# Editing a minibinder against a diguanylate cyclase

The target is a diguanylate cyclase from Burkholderiaceae, possibly a single domain of it.

Target sequence: MNRAHFFKLADKEVERSKRSGKPLSFVMIDADHFKRVNDTAGHQAGDKVLTQIVLEARRSLRSIDVIARLGGEEFCLMLPATAADGAMLIAERIRATIEALRIETEAGQLAGTVSLGCASLTNEIASVQELLAVADKALYTAKETGRNRVEG

Starting binder: DNSALLNELERRLNEMARSKKISLKELRREVYRAAGVLMARGASKKDLERLIRILENAIKKIDGSDPEARRFLRSIIEFVREYIEEQ

Folding the sequences together gives this model.
């Protein structure tokens, strides 16, 4: 799913969650040291790493959950009916799954990790833009404090 | 293995419960990571039920002045129970 389609769905889901009172969470995901993977193993290997991140994230998600690519190595999950603690658990499951992967590429078998940042709908964090900003700040903290971790 | 993970979590939670001041941030980190790893490994219903029992015991041991820690642990227990039912 691309960025534009994600924002359109996310606007609708935030509005729906506000009306129903049900929780909603976002998770930002970034591939750790992705530029280094491209520089050392080539862009085809990097593309396979990104593909595997998406595939493994999908295995942890329900059919109602959304994953979108927002940037080169950045992805966002939208998790309807999911409170903050649930988002953290789903994010930790994805992190651990990716950490255990060994990815077959033309450059050989690669291993990698992801960093994740979570945000949940509250009275204070009430728009798509605010949810993304909070999740992005949490993701930044995950990277600054050692990578291969979930913040939220 | 899942037994080792659960043993280590139980040990860490017992250490925190004996402390006069529980770091909610540290508690969250330990619990989220343990639960997340179990789920990533496809842990059995038996292992997930043991996780629940470990968290329930931690609630009993935590100082009554720490309602946020107990609320957090109850929230995780509820999530894990729902996860088990969906499997």
């Amino acid at each position: 799913m691309n960025r534009a389609h994600f924002f359109k769905l996310a606007d609708k889901e935030v509005e729906r969650s506000k009306r129903s009172g049900k929780p909603l969470s976002f998770v930002m995901i970034d591939a750790d040291h992705f530029k280094r993977v491209n520089d050392t193993a080539g862009h085809q290997a990097g593309d396979k790493v990104l593909t595997q991140i998406v595939l493994e994230a999908r295995r942890s998600l329900r059919s109602i959950d959304v994953i979108a690519r927002l940037g080169g190595e950045e992805f966002c999950l939208m998790l309807p009916a999911t409170a903050a603690d649930g988002a953290m658990l789903i994010a930790e499951r994805i992190r651990a799954t990716i950490e255990a992967l060994r990815i077959e590429t033309e450059a050989g078998q690669l291993a990698g990790t992801v960093s994740l940042g979570c945000a949940s709908l509250t009275n204070e964090i009430a728009s798509v833009q605010e949810l993304l900003a909070v999740a992005d700040k949490a993701l930044y903290t995950a990277k600054e404090t050692g990578r291969n971790r979930v913040e939220g | 293995d899942n037994s080792a993970l659960l043993n280590e979590l139980e040990r860490r939670l017992n250490e925190m419960a004996r402390s006069k001041k529980i770091s909610l941030k540290e508690l969250r980190r330990e619990v989220y990571r343990a639960a997340g790893v179990l789920m990533a490994r496809g842990a059995s219903k038996k292992d997930l039920e043991r996780l629940i029992r470990i968290l329930e015991n931690a609630i009993k041991k935590i100082d009554g002045s720490d309602p946020e820690a107990r609320r957090f642990l109850r929230s995780i227990i509820e999530f894990v129970r729902e996860y088990i039912e969906e499997q």

Every structure and outcome described here is a computed prediction, and none has been measured in an experiment.

## Helix 2 and helix 1

Step 1 takes the starting binder as its template, the best design so far, and makes p.Met39Tyr and p.Ala40Glu. Both old residues rest against the target's Arg93, and the alanine also meets its Ala96 and Thr97. The pair is predicted to impair binding severely and is dropped. The variant cannot be placed reliably on the target, so its contacts are unknown. Two larger side chains may crowd a close fit.

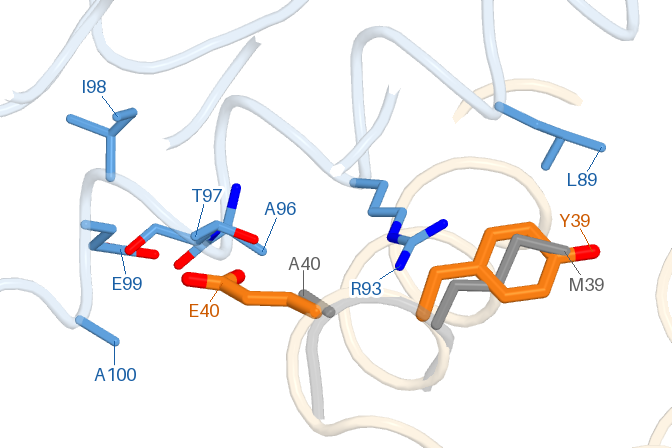
Edits p.Met39Tyr and p.Ala40Glu are laid onto the template's pose near target Arg93, Ala96 and Thr97, with old side chains gray, new ones orange and target residues blue. These views use one predicted model apiece and draw its polar contacts as dashes; the text goes by what most predictions agree on, which may be fewer bonds.

Step 2 is p.Tyr32Ile. The tyrosine lies against target Asp85, Met88 and Leu89 and hydrogen-bonds to the aspartate. The variant comes out about level in the prediction, so the template stays. Isoleucine keeps Met88 and Leu89 and reaches target Glu92, while binder Arg28 and Arg33 gain salt bridges to Asp85 and Glu92, respectively. These may offset the lost hydrogen bond.

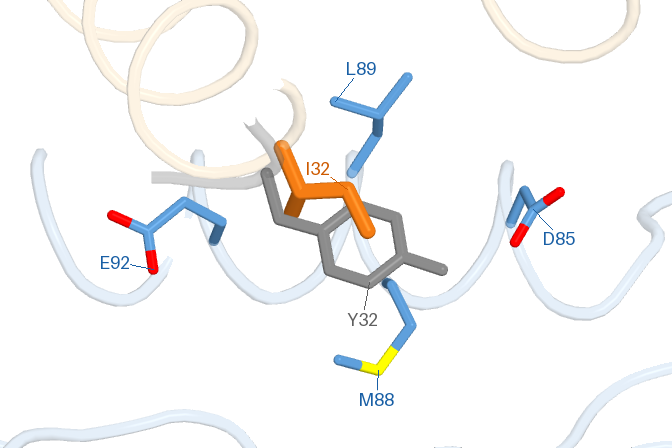
Edit p.Tyr32Ile is shown with target Asp85, Met88, Leu89 and Glu92.

Step 3 makes p.Met16Phe in helix 1, where the methionine has no lasting contact with the target. The edit is predicted to improve binding and enters the template. Phenylalanine makes no lasting contact either, but binder Arg28 gains a salt bridge to target Asp85 and binder Arg29 one to target Glu151, while binder Tyr83 loses its hydrogen bond to target Arg93. The effect seems indirect, perhaps a shift in how the binder's helices sit together.

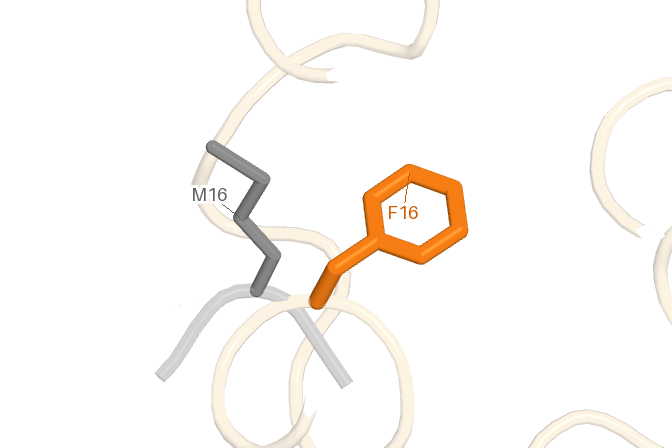
Edit p.Met16Phe is shown with no target residue near enough to draw.

## Helix 4 and the surface from target Asp85 to Thr97

Step 4 combines p.Glu8Asp and p.Ile76Met. The glutamate, in helix 1, has no regular target partner, while the isoleucine, in helix 4, touches target Asp85 and Leu89. The variant comes out far behind in the prediction. The new methionine keeps only Leu89, which also loses binder Tyr32 and gains binder Met39, and binder Ala40 parts from target Arg93. A longer, unbranched side chain may unsettle the packing, though aspartate could also weaken helix 1.

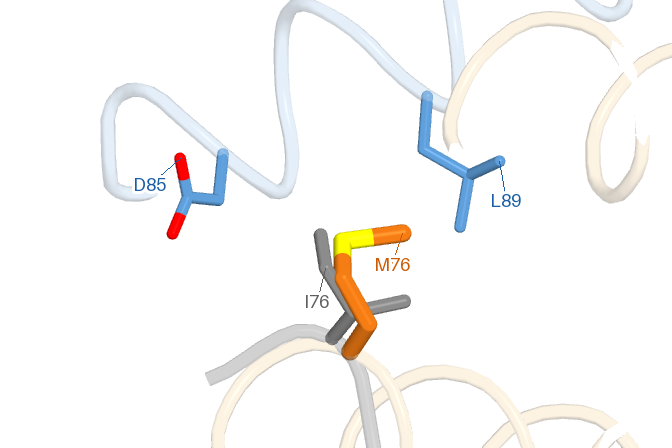
Edit p.Ile76Met appears beside target Asp85 and Leu89.

Step 5 pairs p.Ser75His with p.Tyr83Glu. The serine hydrogen-bonds to target Asp85, and the tyrosine leans on target Arg93. Together the edits are predicted to impair binding. Histidine preserves the hydrogen bond, but glutamate only grazes Arg93 despite their opposite charges. Either the reduced contact or the bulk of histidine could be responsible.

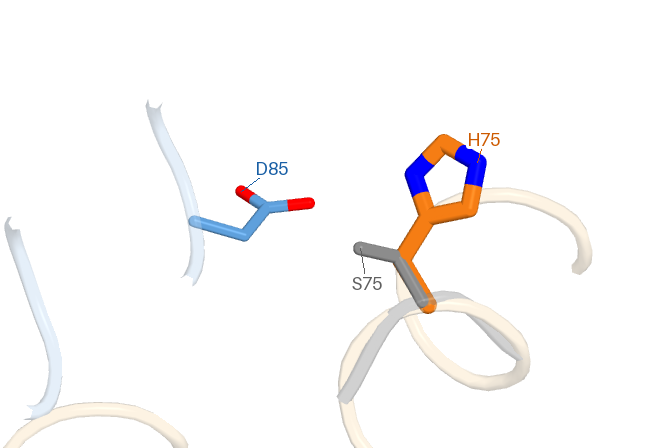
Edit p.Ser75His is drawn with target Asp85.

Step 6 tries p.Ala40Glu alone, replacing the helix 2 methyl group that sits against target Arg93, Ala96 and Thr97. The prediction puts it far behind the template. Glutamate still meets Arg93 and even hydrogen-bonds to Thr97, but it loses Ala96, and the salt bridge from binder Arg29 to target Glu151 disappears. This spot probably suits a small side chain, and a new hydrogen bond need not repay a poorer fit.

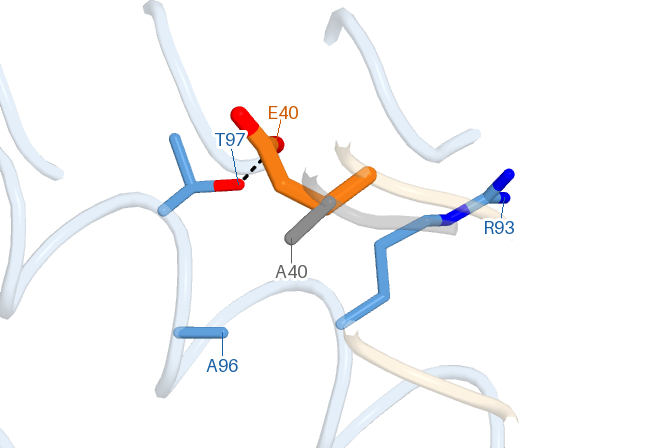
Edit p.Ala40Glu is shown among target Arg93, Ala96 and Thr97.

## The binder's loops and helices 1 and 4

Step 7 makes p.Asp66Gln at a loop residue with no settled target contact. Predicted binding is essentially unchanged, and the edit is not kept. Glutamine finds no partner either, so the charge here seems to matter little.

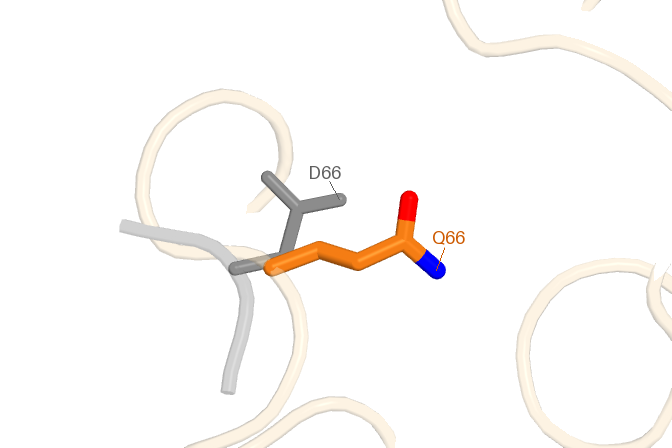
Edit p.Asp66Gln appears with no target residue in drawing range.

Step 8 brings p.Phe79Leu and p.Tyr83Arg. The phenylalanine covers target Gly86 and Leu89, and the tyrosine touches target Arg93. The variant is about even with the template in the prediction and is set aside. Leucine keeps both contacts and adds target Asp85. The new arginine puts a positive charge near Arg93, and binder Arg28 loses its salt bridge to Asp85. Neither ring appears essential, although opposing effects could cancel.

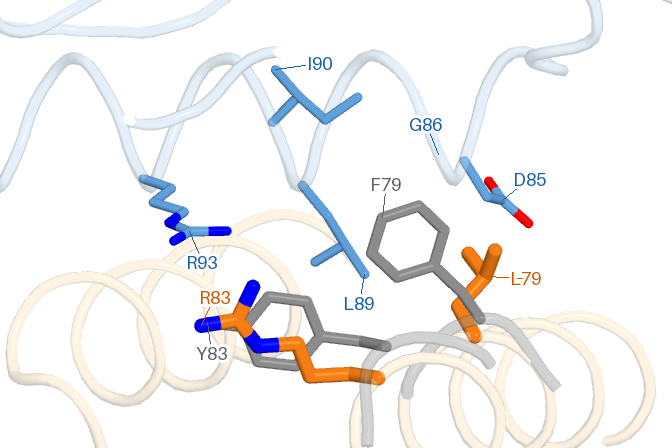
Edits p.Phe79Leu and p.Tyr83Arg are shown with target Asp85, Gly86, Leu89 and Arg93.

Step 9 is p.Ser44Pro, at a loop serine that does not engage the target. The prediction shows no real change, and serine stays. Proline adds no contact, and the loop presumably tolerates its more restricted backbone.

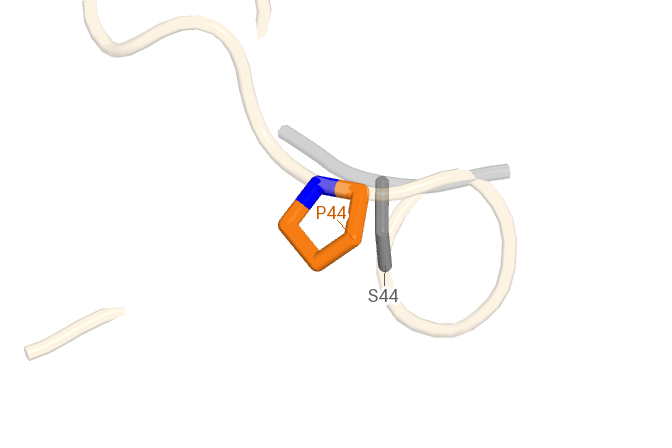
Edit p.Ser44Pro is drawn without target residues, as none is close.

Step 10 makes p.Leu5Ile in helix 1, where the leucine has no persistent target contact. It comes out level in the prediction and is not carried forward. Isoleucine likewise stays off the target, so this exchange of similar hydrophobic residues probably leaves the interface alone.

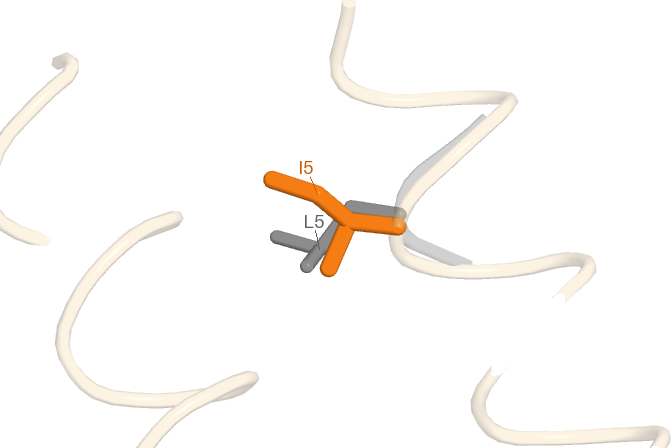
Edit p.Leu5Ile is shown with no target residue nearby.

Step 11 combines p.Ser75Asp and p.Tyr83Leu, replacing the hydroxyl that bonds to target Asp85 and the ring beside target Arg93. The pair is predicted to impair binding greatly. The new aspartate sits near Asp85, the leucine makes no stable contact, and binder Met39 picks up target Leu89. Trading a hydrogen bond for repulsion between two acids is a likely cause, though the leucine may contribute.

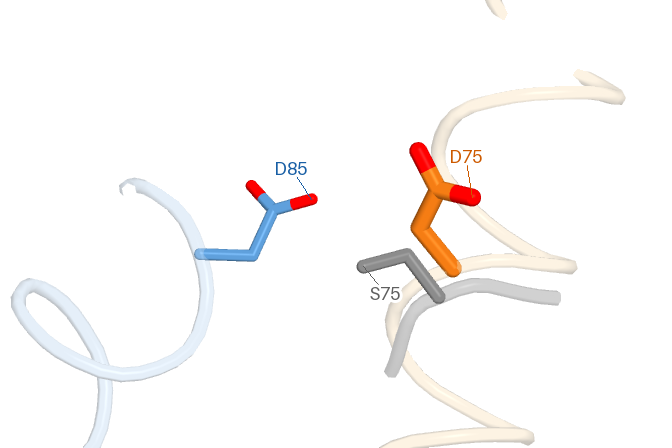
Edit p.Ser75Asp appears next to target Asp85.

## Helices 2 and 4 along the target's helix

Step 12 makes p.Val37Ala and p.Phe79Asn. The valine just brushes target Arg95 and Ala96, while the phenylalanine lies on target Gly86 and Leu89. The variant comes out ahead in the prediction, and both edits join p.Met16Phe in the template. Alanine only skims Ala96, and asparagine keeps Leu89 alone. These contacts do not explain the gain, and neither edit can be credited separately.

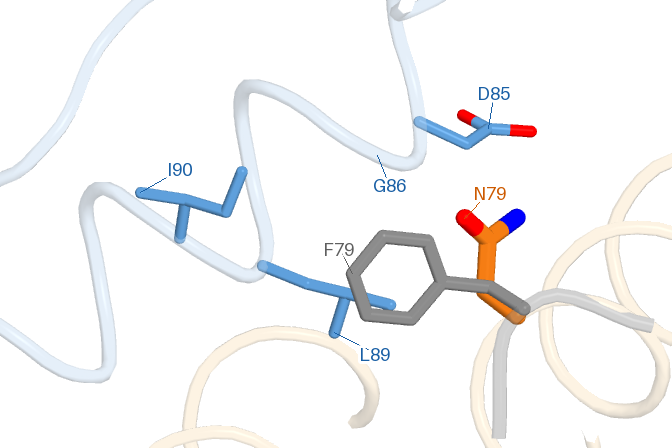
Edit p.Phe79Asn is shown with target Asp85, Gly86, Leu89 and Ile90.

Step 13 pairs p.Ala40Leu with p.Phe72Asn. The alanine nestles against target Arg93, Ala96 and Thr97, and the phenylalanine against target Asp85. In the prediction this design falls far behind. It has no trustworthy bound arrangement from which to read contacts. Leucine may crowd position 40, as glutamate seemed to, but removing the ring at 72 could also be costly.

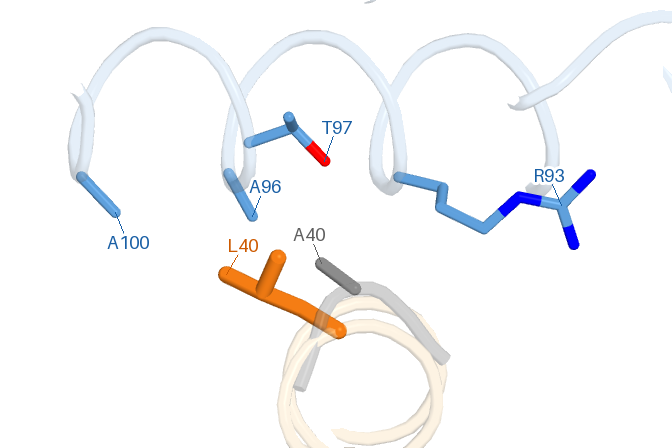
Edit p.Ala40Leu is drawn near target Arg93, Ala96, Thr97 and Ala100.

Step 14 introduces p.Gly36Ser and p.Ser75Asp. The glycine lightly touches target Leu89, Glu92 and Arg93, and binder Ser75 hydrogen-bonds to target Asp85. The edits are predicted to impair binding sharply. The new serine presses on Glu92 and Arg93, and the aspartate again faces Asp85. Binder Ala40 loses target Ala96 and Thr97, and binder Tyr83 loses Arg93. Besides the likely repulsion, a side chain at 36 may wedge the helices apart.

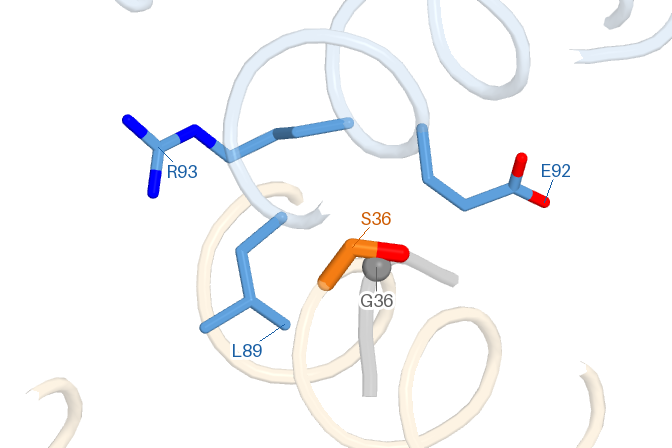
Edit p.Gly36Ser appears with target Leu89, Glu92 and Arg93.

Step 15 makes p.Arg33Trp and p.Met39Tyr. The arginine lies along target Glu92, near the similarly charged target Arg95, and the methionine meets target Arg93. The variant comes out far behind in the prediction. Tryptophan hardly reaches Glu92 or Arg95, tyrosine keeps Arg93, and binder Arg29 loses its salt bridge to target Glu151. Bulky rings may fit here less well than flexible chains, even with a possible repulsion removed.

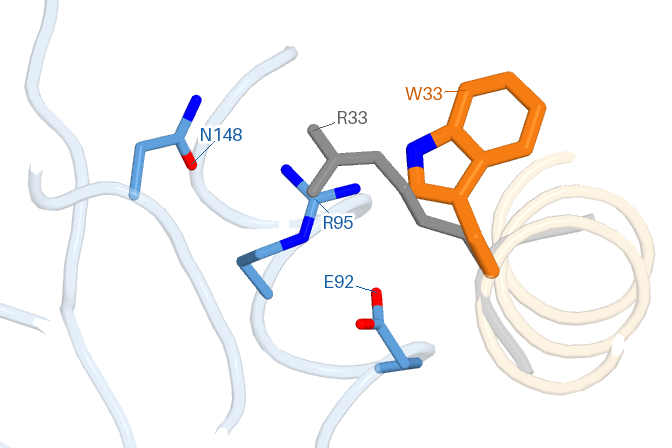
Edit p.Arg33Trp is shown with target Glu92, Arg95 and Asn148.

## Around target Asp85 and Leu89

Step 16 combines p.Phe72Lys and p.Ser75His. Both old residues meet target Asp85, the ring by packing and the serine by a hydrogen bond. The combination is predicted to impair binding heavily. Lysine finds no steady partner, and histidine scarcely reaches Asp85. Binder Ile76 loses target Asp85 and Leu89, and binder Ala40 loses target Arg93, although binder Arg33 and Asn79 gain target Arg95 and Asp85, respectively. Histidine also featured in the milder setback of step 5, so losing the ring may add to the cost.

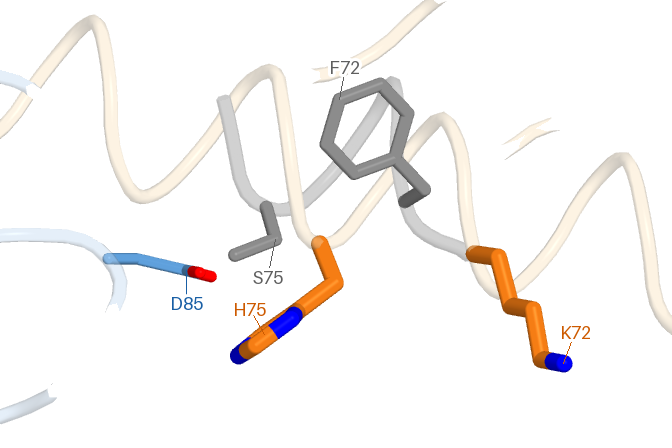
Edits p.Phe72Lys and p.Ser75His are shown by target Asp85, with the old binder laid onto the new pose.

Step 17 is p.Phe72Tyr, which adds a hydroxyl to the ring resting on target Asp85. It comes out behind in the prediction. Tyrosine touches the same residue, so the contacts offer no explanation. The extra polar group may be poorly accommodated.

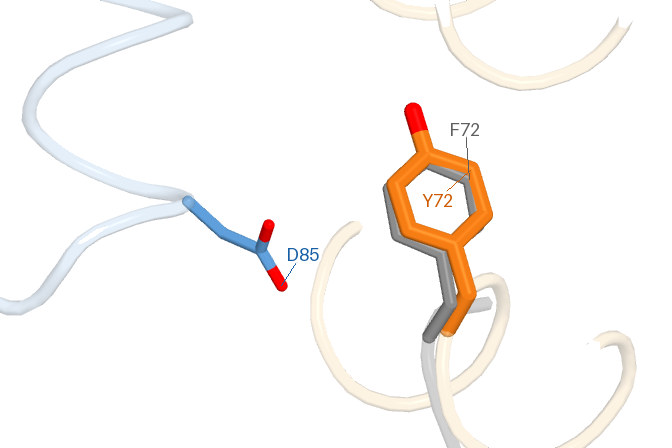
Edit p.Phe72Tyr is drawn beside target Asp85.

Step 18 makes p.Tyr32Phe and p.Asn79Leu. The tyrosine spans target Asp85, Met88 and Leu89, hydrogen-bonding to the first, and the asparagine touches Leu89. Predicted binding holds about steady, and the template stays. Phenylalanine keeps the packing without the hydrogen bond, and leucine adds target Asp85 and Gly86. Binder Met39 gains Leu89, binder Ile76 loses both its partners, and binder Ala40 loses target Arg93. As in step 2, the hydroxyl at 32 appears dispensable.

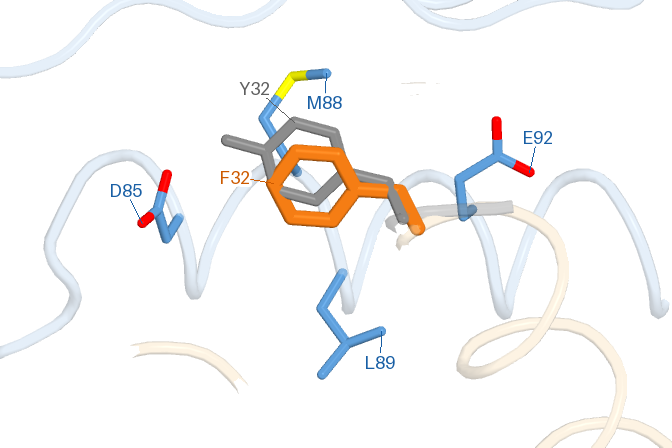
Edit p.Tyr32Phe appears with target Asp85, Met88, Leu89 and Glu92.

Step 19 pairs p.Tyr32Trp with p.Ile76Val. Both old residues touch target Asp85 and Leu89, and the tyrosine also meets target Met88 and hydrogen-bonds to Asp85. The prediction leaves this variant far behind. Tryptophan retains the packing but not the bond, and valine has no lasting contact. The binder's Arg29, Ala40 and Phe72 lose target Glu151, Arg93 and Asp85, respectively, though binder Met39 gains Leu89 and binder Asn79 hydrogen-bonds to the backbone of target Gly86. A larger ring, a shorter chain at 76, or both may displace the binder.

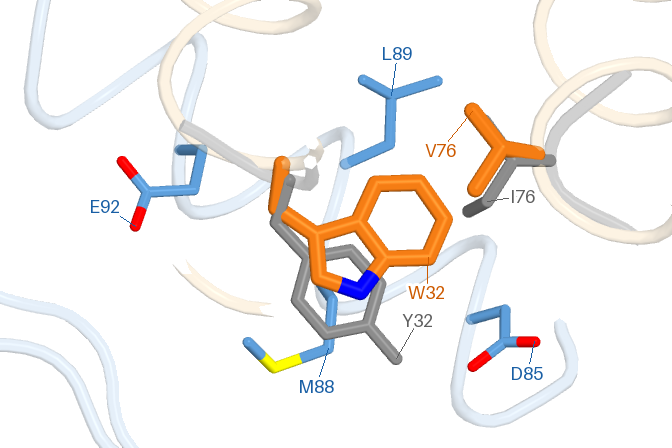
Edits p.Tyr32Trp and p.Ile76Val are shown with target Asp85, Met88, Leu89 and Glu92.

## The whole interface

The best design is the template from step 12, carrying p.Met16Phe, p.Val37Ala and p.Phe79Asn. It comes out far ahead of the starting binder in the prediction, and its interface is modelled with confidence.

Final binder: DNSALLNELERRLNEFARSKKISLKELRREVYRAAGALMARGASKKDLERLIRILENAIKKIDGSDPEARRFLRSIIENVREYIEEQ

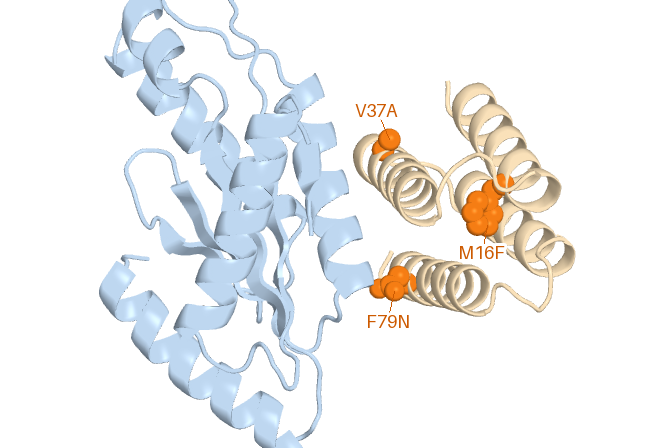
The final complex shows the target in pale blue and the binder in pale orange, with the side chains from p.Met16Phe, p.Val37Ala and p.Phe79Asn as orange spheres.

The predictions favor a binder whose helices 2 and 4 fit closely along the target's helix from Asp85 to Thr97. Around target Asp85, Met88 and Leu89, they favor phenylalanine at binder position 72, a small neutral hydrogen-bond donor such as serine at 75, and isoleucine at 76. The evidence for 75 and 76 comes only from paired edits, and the contacts of 76 vanish in step 18 without a net cost. Position 32 accepts tyrosine, isoleucine or phenylalanine, which suggests that hydrophobic packing is its main job.

Toward target Arg93, Ala96 and Thr97, the predictions favor keeping binder Ala40 small and, less certainly, retaining binder Gly36, Met39 and Arg33. They also favor binder Phe16, which comes with a salt bridge from binder Arg29 to target Glu151, and the binder pair Ala37 and Asn79. Position 79 does not seem to need a ring, and position 83 can be left as tyrosine against Arg93.

The predictions argue most directly against glutamate at binder position 40 and tyrosine at 72, each tested alone. With the caution due to paired edits, they also discourage an acid at 75 facing target Asp85, leucine at 40, and larger aromatic side chains at 32, 33 and 39.